The target is an NAD(P)-binding domain-containing protein from *Companilactobacillus futsaii*.

Target sequence: MQELHLKRLIFMVAMGIYNEIPASVCVQDNVDNNPAQIHNLRAAKVIEASSLDYTFLRPGFLIPGPDSVVITHRGENVSGNTTTISSVGAVAVQLVTGNLQASRDSFGLNQPTTKKI

Starting antibody Fv, numbered sequentially along its heavy (H:) and light (L:) chains, with target residues left unprefixed: VH: EVQLQESGPSLVKPSQTLSLTCSVTGDSILKYALSWIRKFPGNKLEYMGYIDHKGNTGYHPSLKSRISITRDTSKNQYYLQLNSVTTEDTATYYCARFLSDYWGQGTSVTVSS VL: DIVLTQSPATLSVTPGDSVSLSCRASQSILDFLHWYQQKSHESPRLLIKYASTLVSGIPSRFSGSGSGTDFTLSINSVETEDFGMYFCQQWYSDYGTFGGGTKLEIK

Predicted structure:
Amino acid sequence: MQELHLKRLIFMVAMGIYNEIPASVCVQDNVDNNPAQIHNLRAAKVIEASSLDYTFLRPGFLIPGPDSVVITHRGENVSGNTTTISSVGAVAVQLVTGNLQASRDSFGLNQPTTKKI
Amino acid sequence: EVQLQESGPSLVKPSQTLSLTCSVTGDSILKYALSWIRKFPGNKLEYMGYIDHKGNTGYHPSLKSRISITRDTSKNQYYLQLNSVTTEDTATYYCARFLSDYWGQGTSVTVSS
Amino acid sequence: DIVLTQSPATLSVTPGDSVSLSCRASQSILDFLHWYQQKSHESPRLLIKYASTLVSGIPSRFSGSGSGTDFTLSINSVETEDFGMYFCQQWYSDYGTFGGGTKLEIK
Repeated sequence: MQELHLKRLIFMVAMGIYNEIPASVCVQDNVDNNPAQIHNLRAAKVIEASSLDYTFLRPGFLIPGPDSVVITHRGENVSGNTTTISSVGAVAVQLVTGNLQASRDSFGLNQPTTKKI
Repeated sequence: EVQLQESGPSLVKPSQTLSLTCSVTGDSILKYALSWIRKFPGNKLEYMGYIDHKGNTGYHPSLKSRISITRDTSKNQYYLQLNSVTTEDTATYYCARFLSDYWGQGTSVTVSS
Repeated sequence: DIVLTQSPATLSVTPGDSVSLSCRASQSILDFLHWYQQKSHESPRLLIKYASTLVSGIPSRFSGSGSGTDFTLSINSVETEDFGMYFCQQWYSDYGTFGGGTKLEIK
């Protein structure tokens, strides 16, 4: 079978659709804890079932700030509660231009912590 | 350790408002979404609606015009209000944490004149 | 409106039998289907999330399968504690809807 040229889709959902928010952040927003998250999971599942070459962006609470981000993948806990708007834009540009490879992948996007643990 | 308990009147007259309380012990209601579910005679379940940890609500469309789900975080309680009840609202009412095993024991409500 | 039709309405079995309970949706709901058990005088108990994910603490003799419109709850070797009502619930829409239930009873 021959691969077709797949349309590229970068789609914003929210952190928590995989229950990946740890108790140290905002576990209440995990999709199994909050029915208000179900539409984000539904959208993700519809896109996952398609032939689209997608990447999901899963930010936390959006705030202004510098282009500085920690990227986590599906299967990893998210690292914080907030995400800068500029970092979402920068990651989106890198995905569209091909400077960041993420075929059929899902990125949690959060600010780097300023606290040492 | 987390316990939910429904309370309220067992008998309500038609056209009145049914008001129920869900009291939570063992954890803060600020952490969870809460559902109201009822079981009719004949073992039929109906999901009535929810309130999330931010206070946002979602209601079953058939109830939307007469249901209200609220909370009081200082009392660690949730409330169900169902206006203009009829005998068809006779049921056992449960409060439950969304998508979990944390359910109250249920409270039986009869709507009768 | 999404309607869930459960069949059979009643299923009579002997402990040790393996059984399958059906839930059919009036439209595709992907895998947004959950299964509950309710025994007499008890509150409902969540068994299966998202069609096939077994809830922690539920015995492995329970399993779920299906997607779209046709869903099955299977019990491999029914135990006496398993008798009671079984309900499916969809969460594809913004308001969960329950099926009419299947009563699993001793033969």

All structures and outcomes described here are computed predictions rather than measurements.

## Trial 1

Serine goes in place of H:Lys31, which grazes Gln28, and tyrosine in place of H:His53, which rests on Gln28 and hydrogen-bonds to Asp29. In the model, the pair appears to boost binding and is carried forward. Serine still grazes Gln28, while tyrosine keeps the histidine's contacts and also lies against Cys26 and Asp29. Its larger ring plausibly helps, although neither replacement is tested alone.

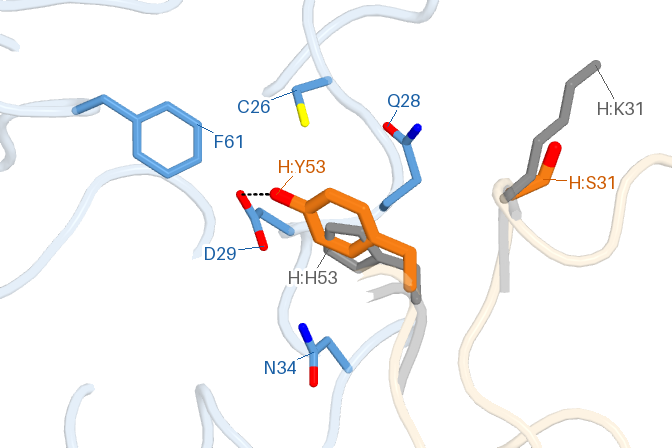
Tyrosine in place of H:His53 and serine in place of H:Lys31, with old side chains gray, new ones orange, and target residues including Cys26, Gln28 and Asp29 blue. Throughout, dashed lines are the polar contacts of just the one model drawn; the text follows the consensus of the predictions, so the two can differ.

## Trial 2

Asparagine goes in place of H:Lys54, and glutamine in place of both L:Asp31 and L:Ser93. The aspartate forms a salt bridge with Lys45; the other two touch the target only lightly. Predicted binding shows a loss relative to the incumbent. L:Gln93 brushes Ile38 and Arg42, but neither H:Asn54 nor L:Gln31 holds a contact. Removing the charge that pairs with Lys45 is a likely cost.

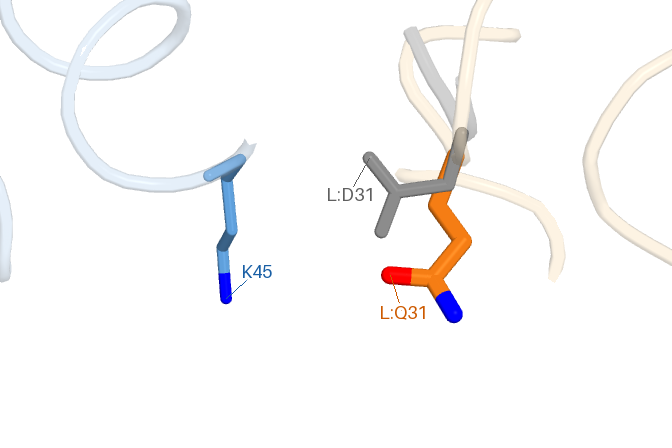
Glutamine in place of L:Asp31, shown with Lys45.

## Trial 3

Threonine goes in place of H:Ala33, which meets Pro35 and shares a backbone hydrogen bond with Asn33, and aspartate in place of L:Lys49, the salt-bridge partner of Asp32. The variant is expected to bind far less tightly. Threonine still engages Asn33 and Pro35, but H:Asp52 loses Asn34, and L:Asp49 sets a negative charge beside Asp32. Turning attraction into repulsion probably contributes.

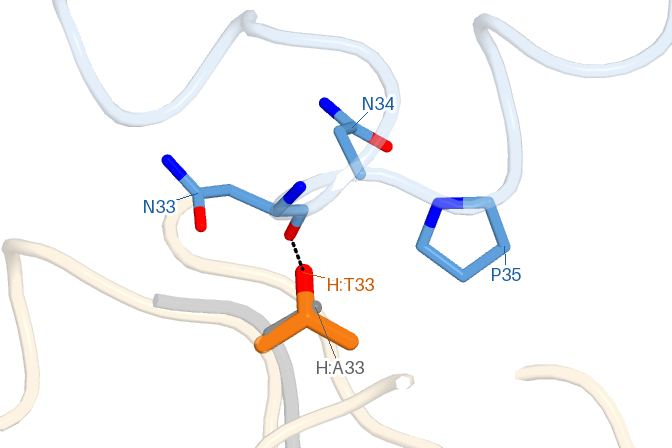
Threonine in place of H:Ala33, shown with Asn33, Asn34 and Pro35.

## Trial 4

This trial puts arginine in place of H:Tyr50, which rests on Pro35, and tyrosine in place of L:Leu30, which skims Arg42, Lys45 and Val46. In silico, affinity declines. L:Tyr30 covers Lys45, Val46 and Ala49, and arginine still reaches Pro35, yet H:Asp52 parts from Asn34 and H:Tyr53 from Cys26. These heavy-chain losses may outweigh the added packing.

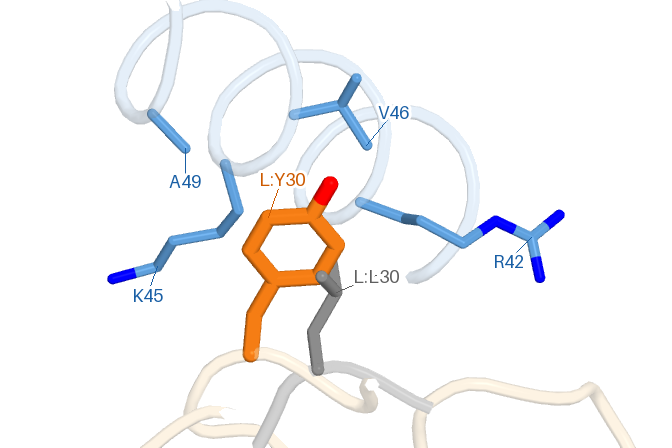
Tyrosine in place of L:Leu30, shown with Lys45, Val46 and Ala49.

## Trial 5

Glycine goes in place of H:Tyr53, which covers Cys26, Gln28 and Asp29, and serine in place of H:Phe98, which spans Asp32 to Pro35. The computed verdict is an impaired binder. The small residues retain only glancing contacts, with Gln28 and Asp32 respectively. New contacts elsewhere apparently cannot make up for the missing aromatic surface.

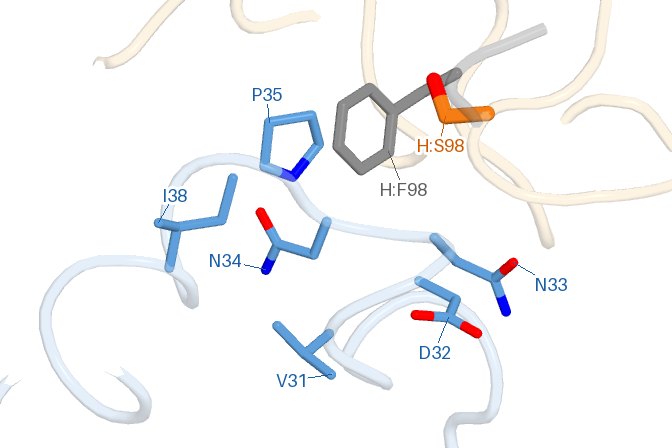
Serine in place of H:Phe98, shown with Asp32, Asn33, Asn34 and Pro35.

## Trial 6

Arginine goes in place of H:Tyr32, which leans on Asn33, and phenylalanine in place of L:Tyr92, which holds Arg42 through packing and a backbone hydrogen bond. The replacements appear to boost predicted binding, and both join the incumbent. Arginine keeps the packing and adds hydrogen bonds to Asn33 and the Asp32 backbone, while phenylalanine preserves the Arg42 contacts without a hydroxyl. A long hydrogen-bond donor may suit this polar patch, but the gain belongs to the pair.

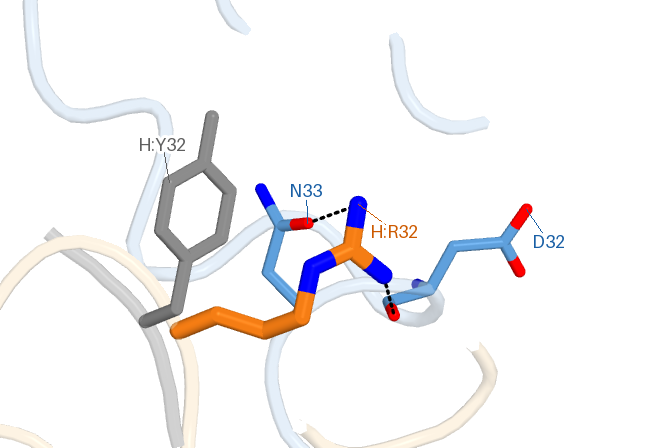
Arginine in place of H:Tyr32, shown with Asp32 and Asn33.

## Trial 7

Lysine goes in place of H:Tyr50, which covers Pro35 and Ala36, and glutamate in place of L:Tyr50, which hydrogen-bonds to Asp32 and touches Leu41. Modelled binding shows a large loss. Glutamate pairs with Lys45 but abandons Asp32 and Leu41; lysine keeps only Pro35, and H:Asp52 again loses Asn34. Charged side chains are probably poor substitutes for rings against these nonpolar surfaces.

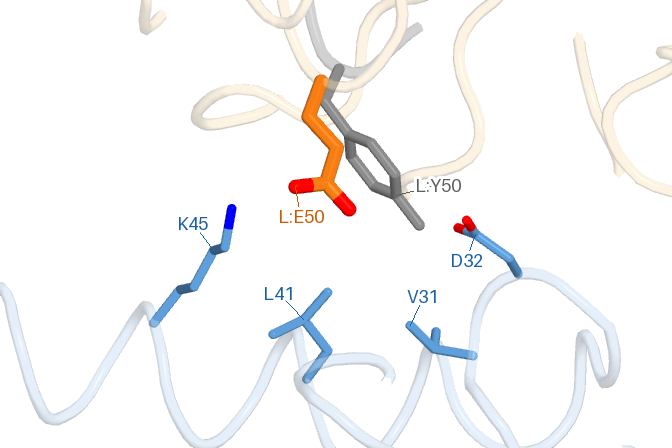
Glutamate in place of L:Tyr50, shown with Asp32, Leu41 and Lys45.

## Trial 8

Leucine goes in place of H:Tyr50, H:Tyr53 and L:Phe32. The first covers Pro35 and Ala36, the second Cys26, Gln28 and Asp29, and the third Ile38, Leu41, Arg42 and Lys45. The resulting binder is predicted to hold the target far less tightly. Although H:Leu53 picks up Asn34, the leucines give up Ala36, Cys26, Asp29 and Ile38. Hydrophobicity alone seems unable to supply the rings' reach or tyrosine's hydrogen bonding.

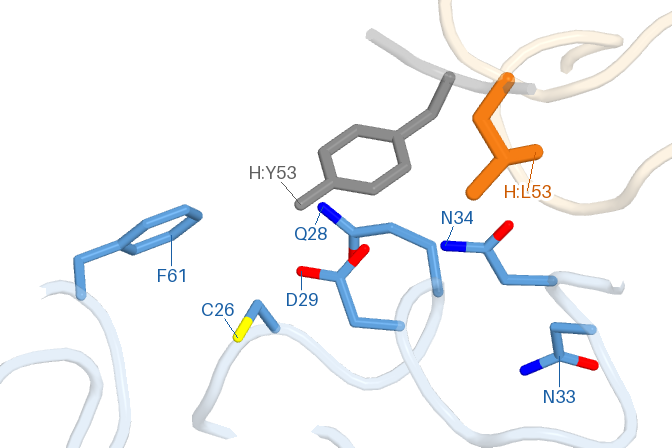
Leucine in place of H:Tyr53, shown with Cys26, Gln28, Asp29 and Asn34.

## Trial 9

This trial puts arginine in place of H:Leu34, which has no stable target contact, phenylalanine in place of L:Leu30, which meets Lys45, and histidine in place of L:Tyr50, which engages Asp32 and Leu41. In silico, affinity improves, and all three are kept. Phenylalanine extends along the helix to Val46 and Ala49. Histidine leaves Leu41 but settles against Asp32, retaining the hydrogen bond, and H:Leu99 gains a backbone bond to the same aspartate. Broader helix coverage is a plausible contributor, while contacts reveal no role for H:Arg34.

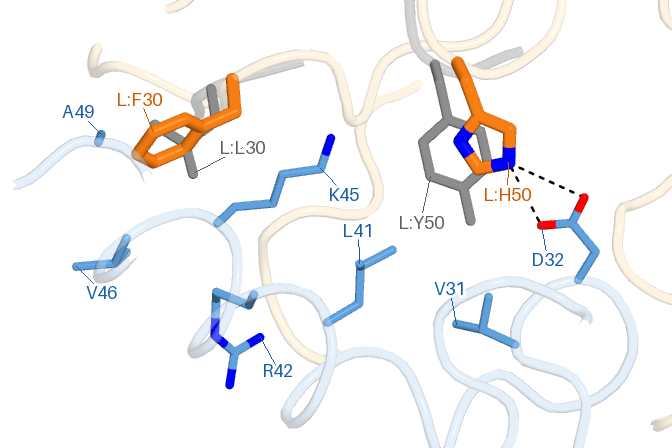
Histidine in place of L:Tyr50 and phenylalanine in place of L:Leu30, shown with Asp32, Leu41, Lys45, Val46 and Ala49.

## Trial 10

Leucine goes in place of H:Tyr50 over Pro35 and Ala36, histidine in place of H:Tyr53 beside Gln28 and Asp29, and valine in place of L:Phe32 on the helix from Ile38 to Lys45. The predicted result is a loss of binding strength relative to the incumbent. Histidine hydrogen-bonds to Asp29 and Asn34, but leucine misses Ala36 and valine merely brushes Leu41. Valine is probably too short to span the helix face, though its share of the loss is unresolved.

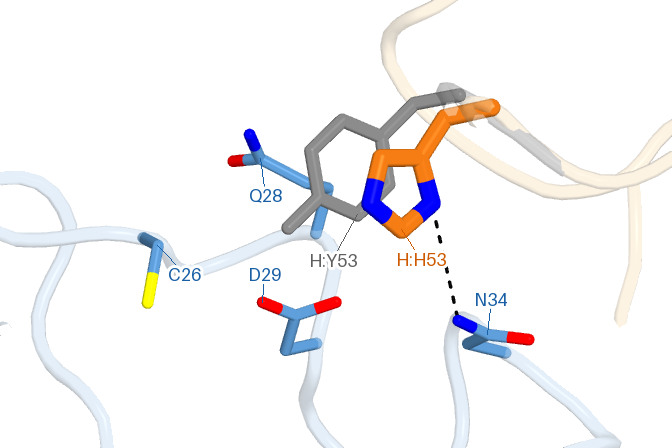
Histidine in place of H:Tyr53, shown with Gln28, Asp29 and Asn34.

## Trial 11

Glutamine goes in place of L:Phe30, which covers Lys45, Val46 and Ala49, and arginine in place of L:Asp94, which forms a salt bridge with Arg42. The variant is expected to bind less tightly. Glutamine keeps Lys45 and bonds to the Arg42 backbone but leaves Val46 and Ala49, and arginine finds no lasting partner. Both the lost nonpolar contact and the broken charge pair could matter.

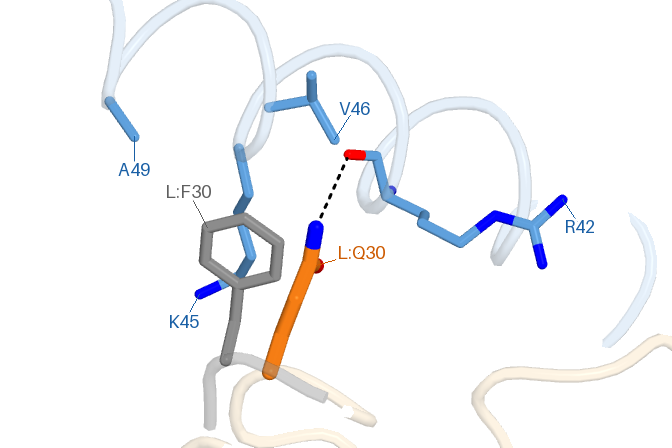
Glutamine in place of L:Phe30, shown with Arg42, Lys45, Val46 and Ala49.

## Trial 12

Three starting residues return: histidine in place of H:Tyr53 beside Gln28 and Asp29, leucine in place of L:Phe30 on Lys45, Val46 and Ala49, and tyrosine in place of L:His50 at Asp32. The modelled verdict is a weaker binder. H:His53 reproduces the outgoing contacts, whereas L:Leu30 reaches only Lys45 and L:Tyr50 trades Asp32 for Leu41. This pattern points tentatively to the light-chain replacements.

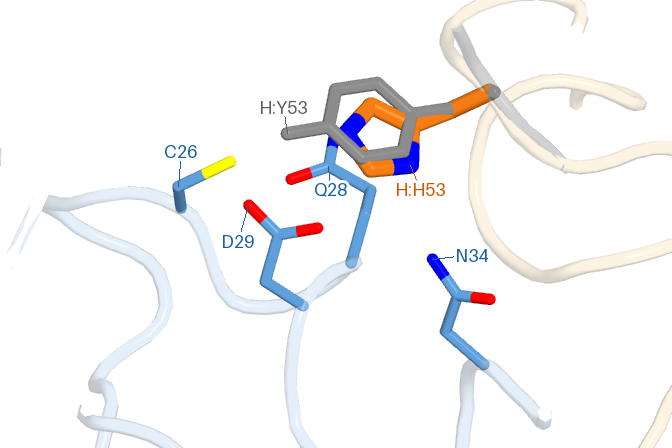
Histidine in place of H:Tyr53, shown with Cys26, Gln28 and Asp29.

## Trial 13

Threonine goes in place of H:Arg32, which hydrogen-bonds to Asn33, and aspartate in place of L:Lys49, which pairs with Asp32. In the model, these appear to compromise binding severely. Threonine touches Asn33 without the hydrogen bond, and aspartate makes no persistent contact. Both trials containing L:Asp49 thus give large losses, suggesting that this framework lysine matters, although it is never replaced alone.

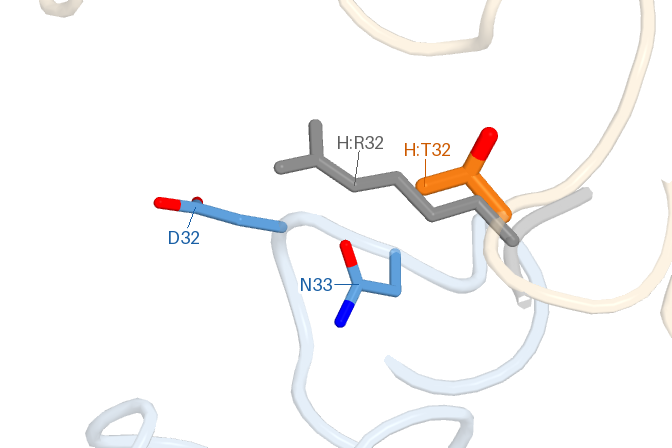
Threonine in place of H:Arg32, shown with Asp32 and Asn33.

## Trial 14

Aspartate goes in place of H:Ala33 beside Asn33 and Pro35, leucine in place of L:Phe30 on Lys45, Val46 and Ala49, and glutamate in place of L:Asp94 opposite Arg42. Computed binding falls far below the incumbent's. The complex cannot be modelled reliably, so contacts cannot explain the result. One possibility is that a charge is poorly tolerated against nonpolar Pro35.

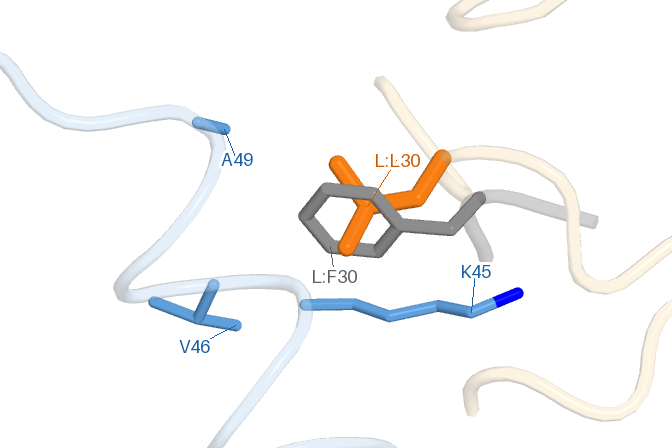
Leucine in place of L:Phe30, shown with Lys45, Val46 and Ala49.

## Trial 15

Glutamate goes in place of H:Gly58 and asparagine in place of H:Asp101, neither of which consistently touches the target. The predicted verdict is a roughly equivalent binder, and the incumbent stays. The new residues also lack stable contacts, which probably explains the parity despite some rearrangement elsewhere.

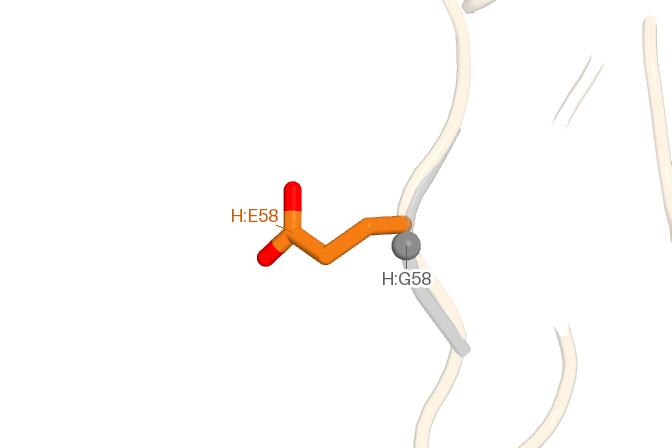
Glutamate in place of H:Gly58, with no target residue near enough to be drawn.

## The resulting design

The best design combines the replacements of trials 1, 6 and 9, and is predicted to bind far better than the starting antibody.

Final sequence: VH: EVQLQESGPSLVKPSQTLSLTCSVTGDSILSRARSWIRKFPGNKLEYMGYIDYKGNTGYHPSLKSRISITRDTSKNQYYLQLNSVTTEDTATYYCARFLSDYWGQGTSVTVSS VL: DIVLTQSPATLSVTPGDSVSLSCRASQSIFDFLHWYQQKSHESPRLLIKHASTLVSGIPSRFSGSGSGTDFTLSINSVETEDFGMYFCQQWFSDYGTFGGGTKLEIK

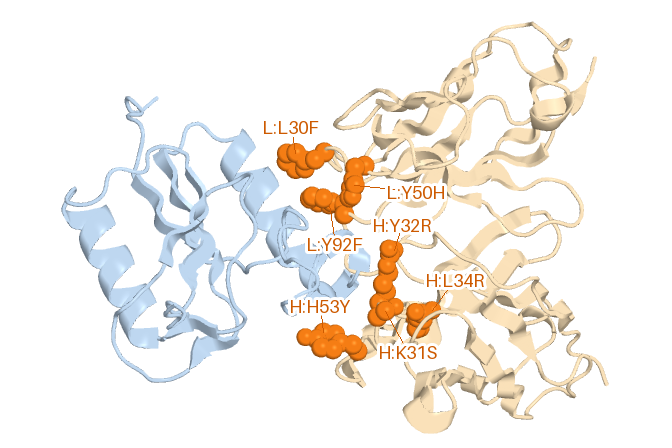
The whole final complex, with the target pale blue, the binder pale orange, and side chains that differ from the start as orange spheres.

The predictions favor aromatic coverage supported by matched charges, although grouped replacements leave each position's contribution an inference. From Gln28 to Ala36, they favor tyrosine at H:53 against Gln28 and Asp29, and the rings of H:Tyr50 and H:Phe98 around Pro35, alongside a small H:Ala33. The polar residues of this stretch take hydrogen-bonding partners: L:His50 for Asp32, H:Arg32 for Asn33 and H:Asp52 for Asn34. Along the helix from Ile38 to Ala49, the favored design presents L:Trp91 and phenylalanines at L:30, L:32 and L:92. Salt bridges join L:Lys49 to Asp32, L:Asp31 to Lys45 and L:Asp94 to Arg42.

The predictions argue against neutralizing or reversing those charges, especially by placing an acid opposite Asp32. They also disfavor enlarging H:Ala33 and exchanging the interface rings for small, aliphatic or charged side chains, with arginine at H:32, which gains hydrogen bonding, as the exception.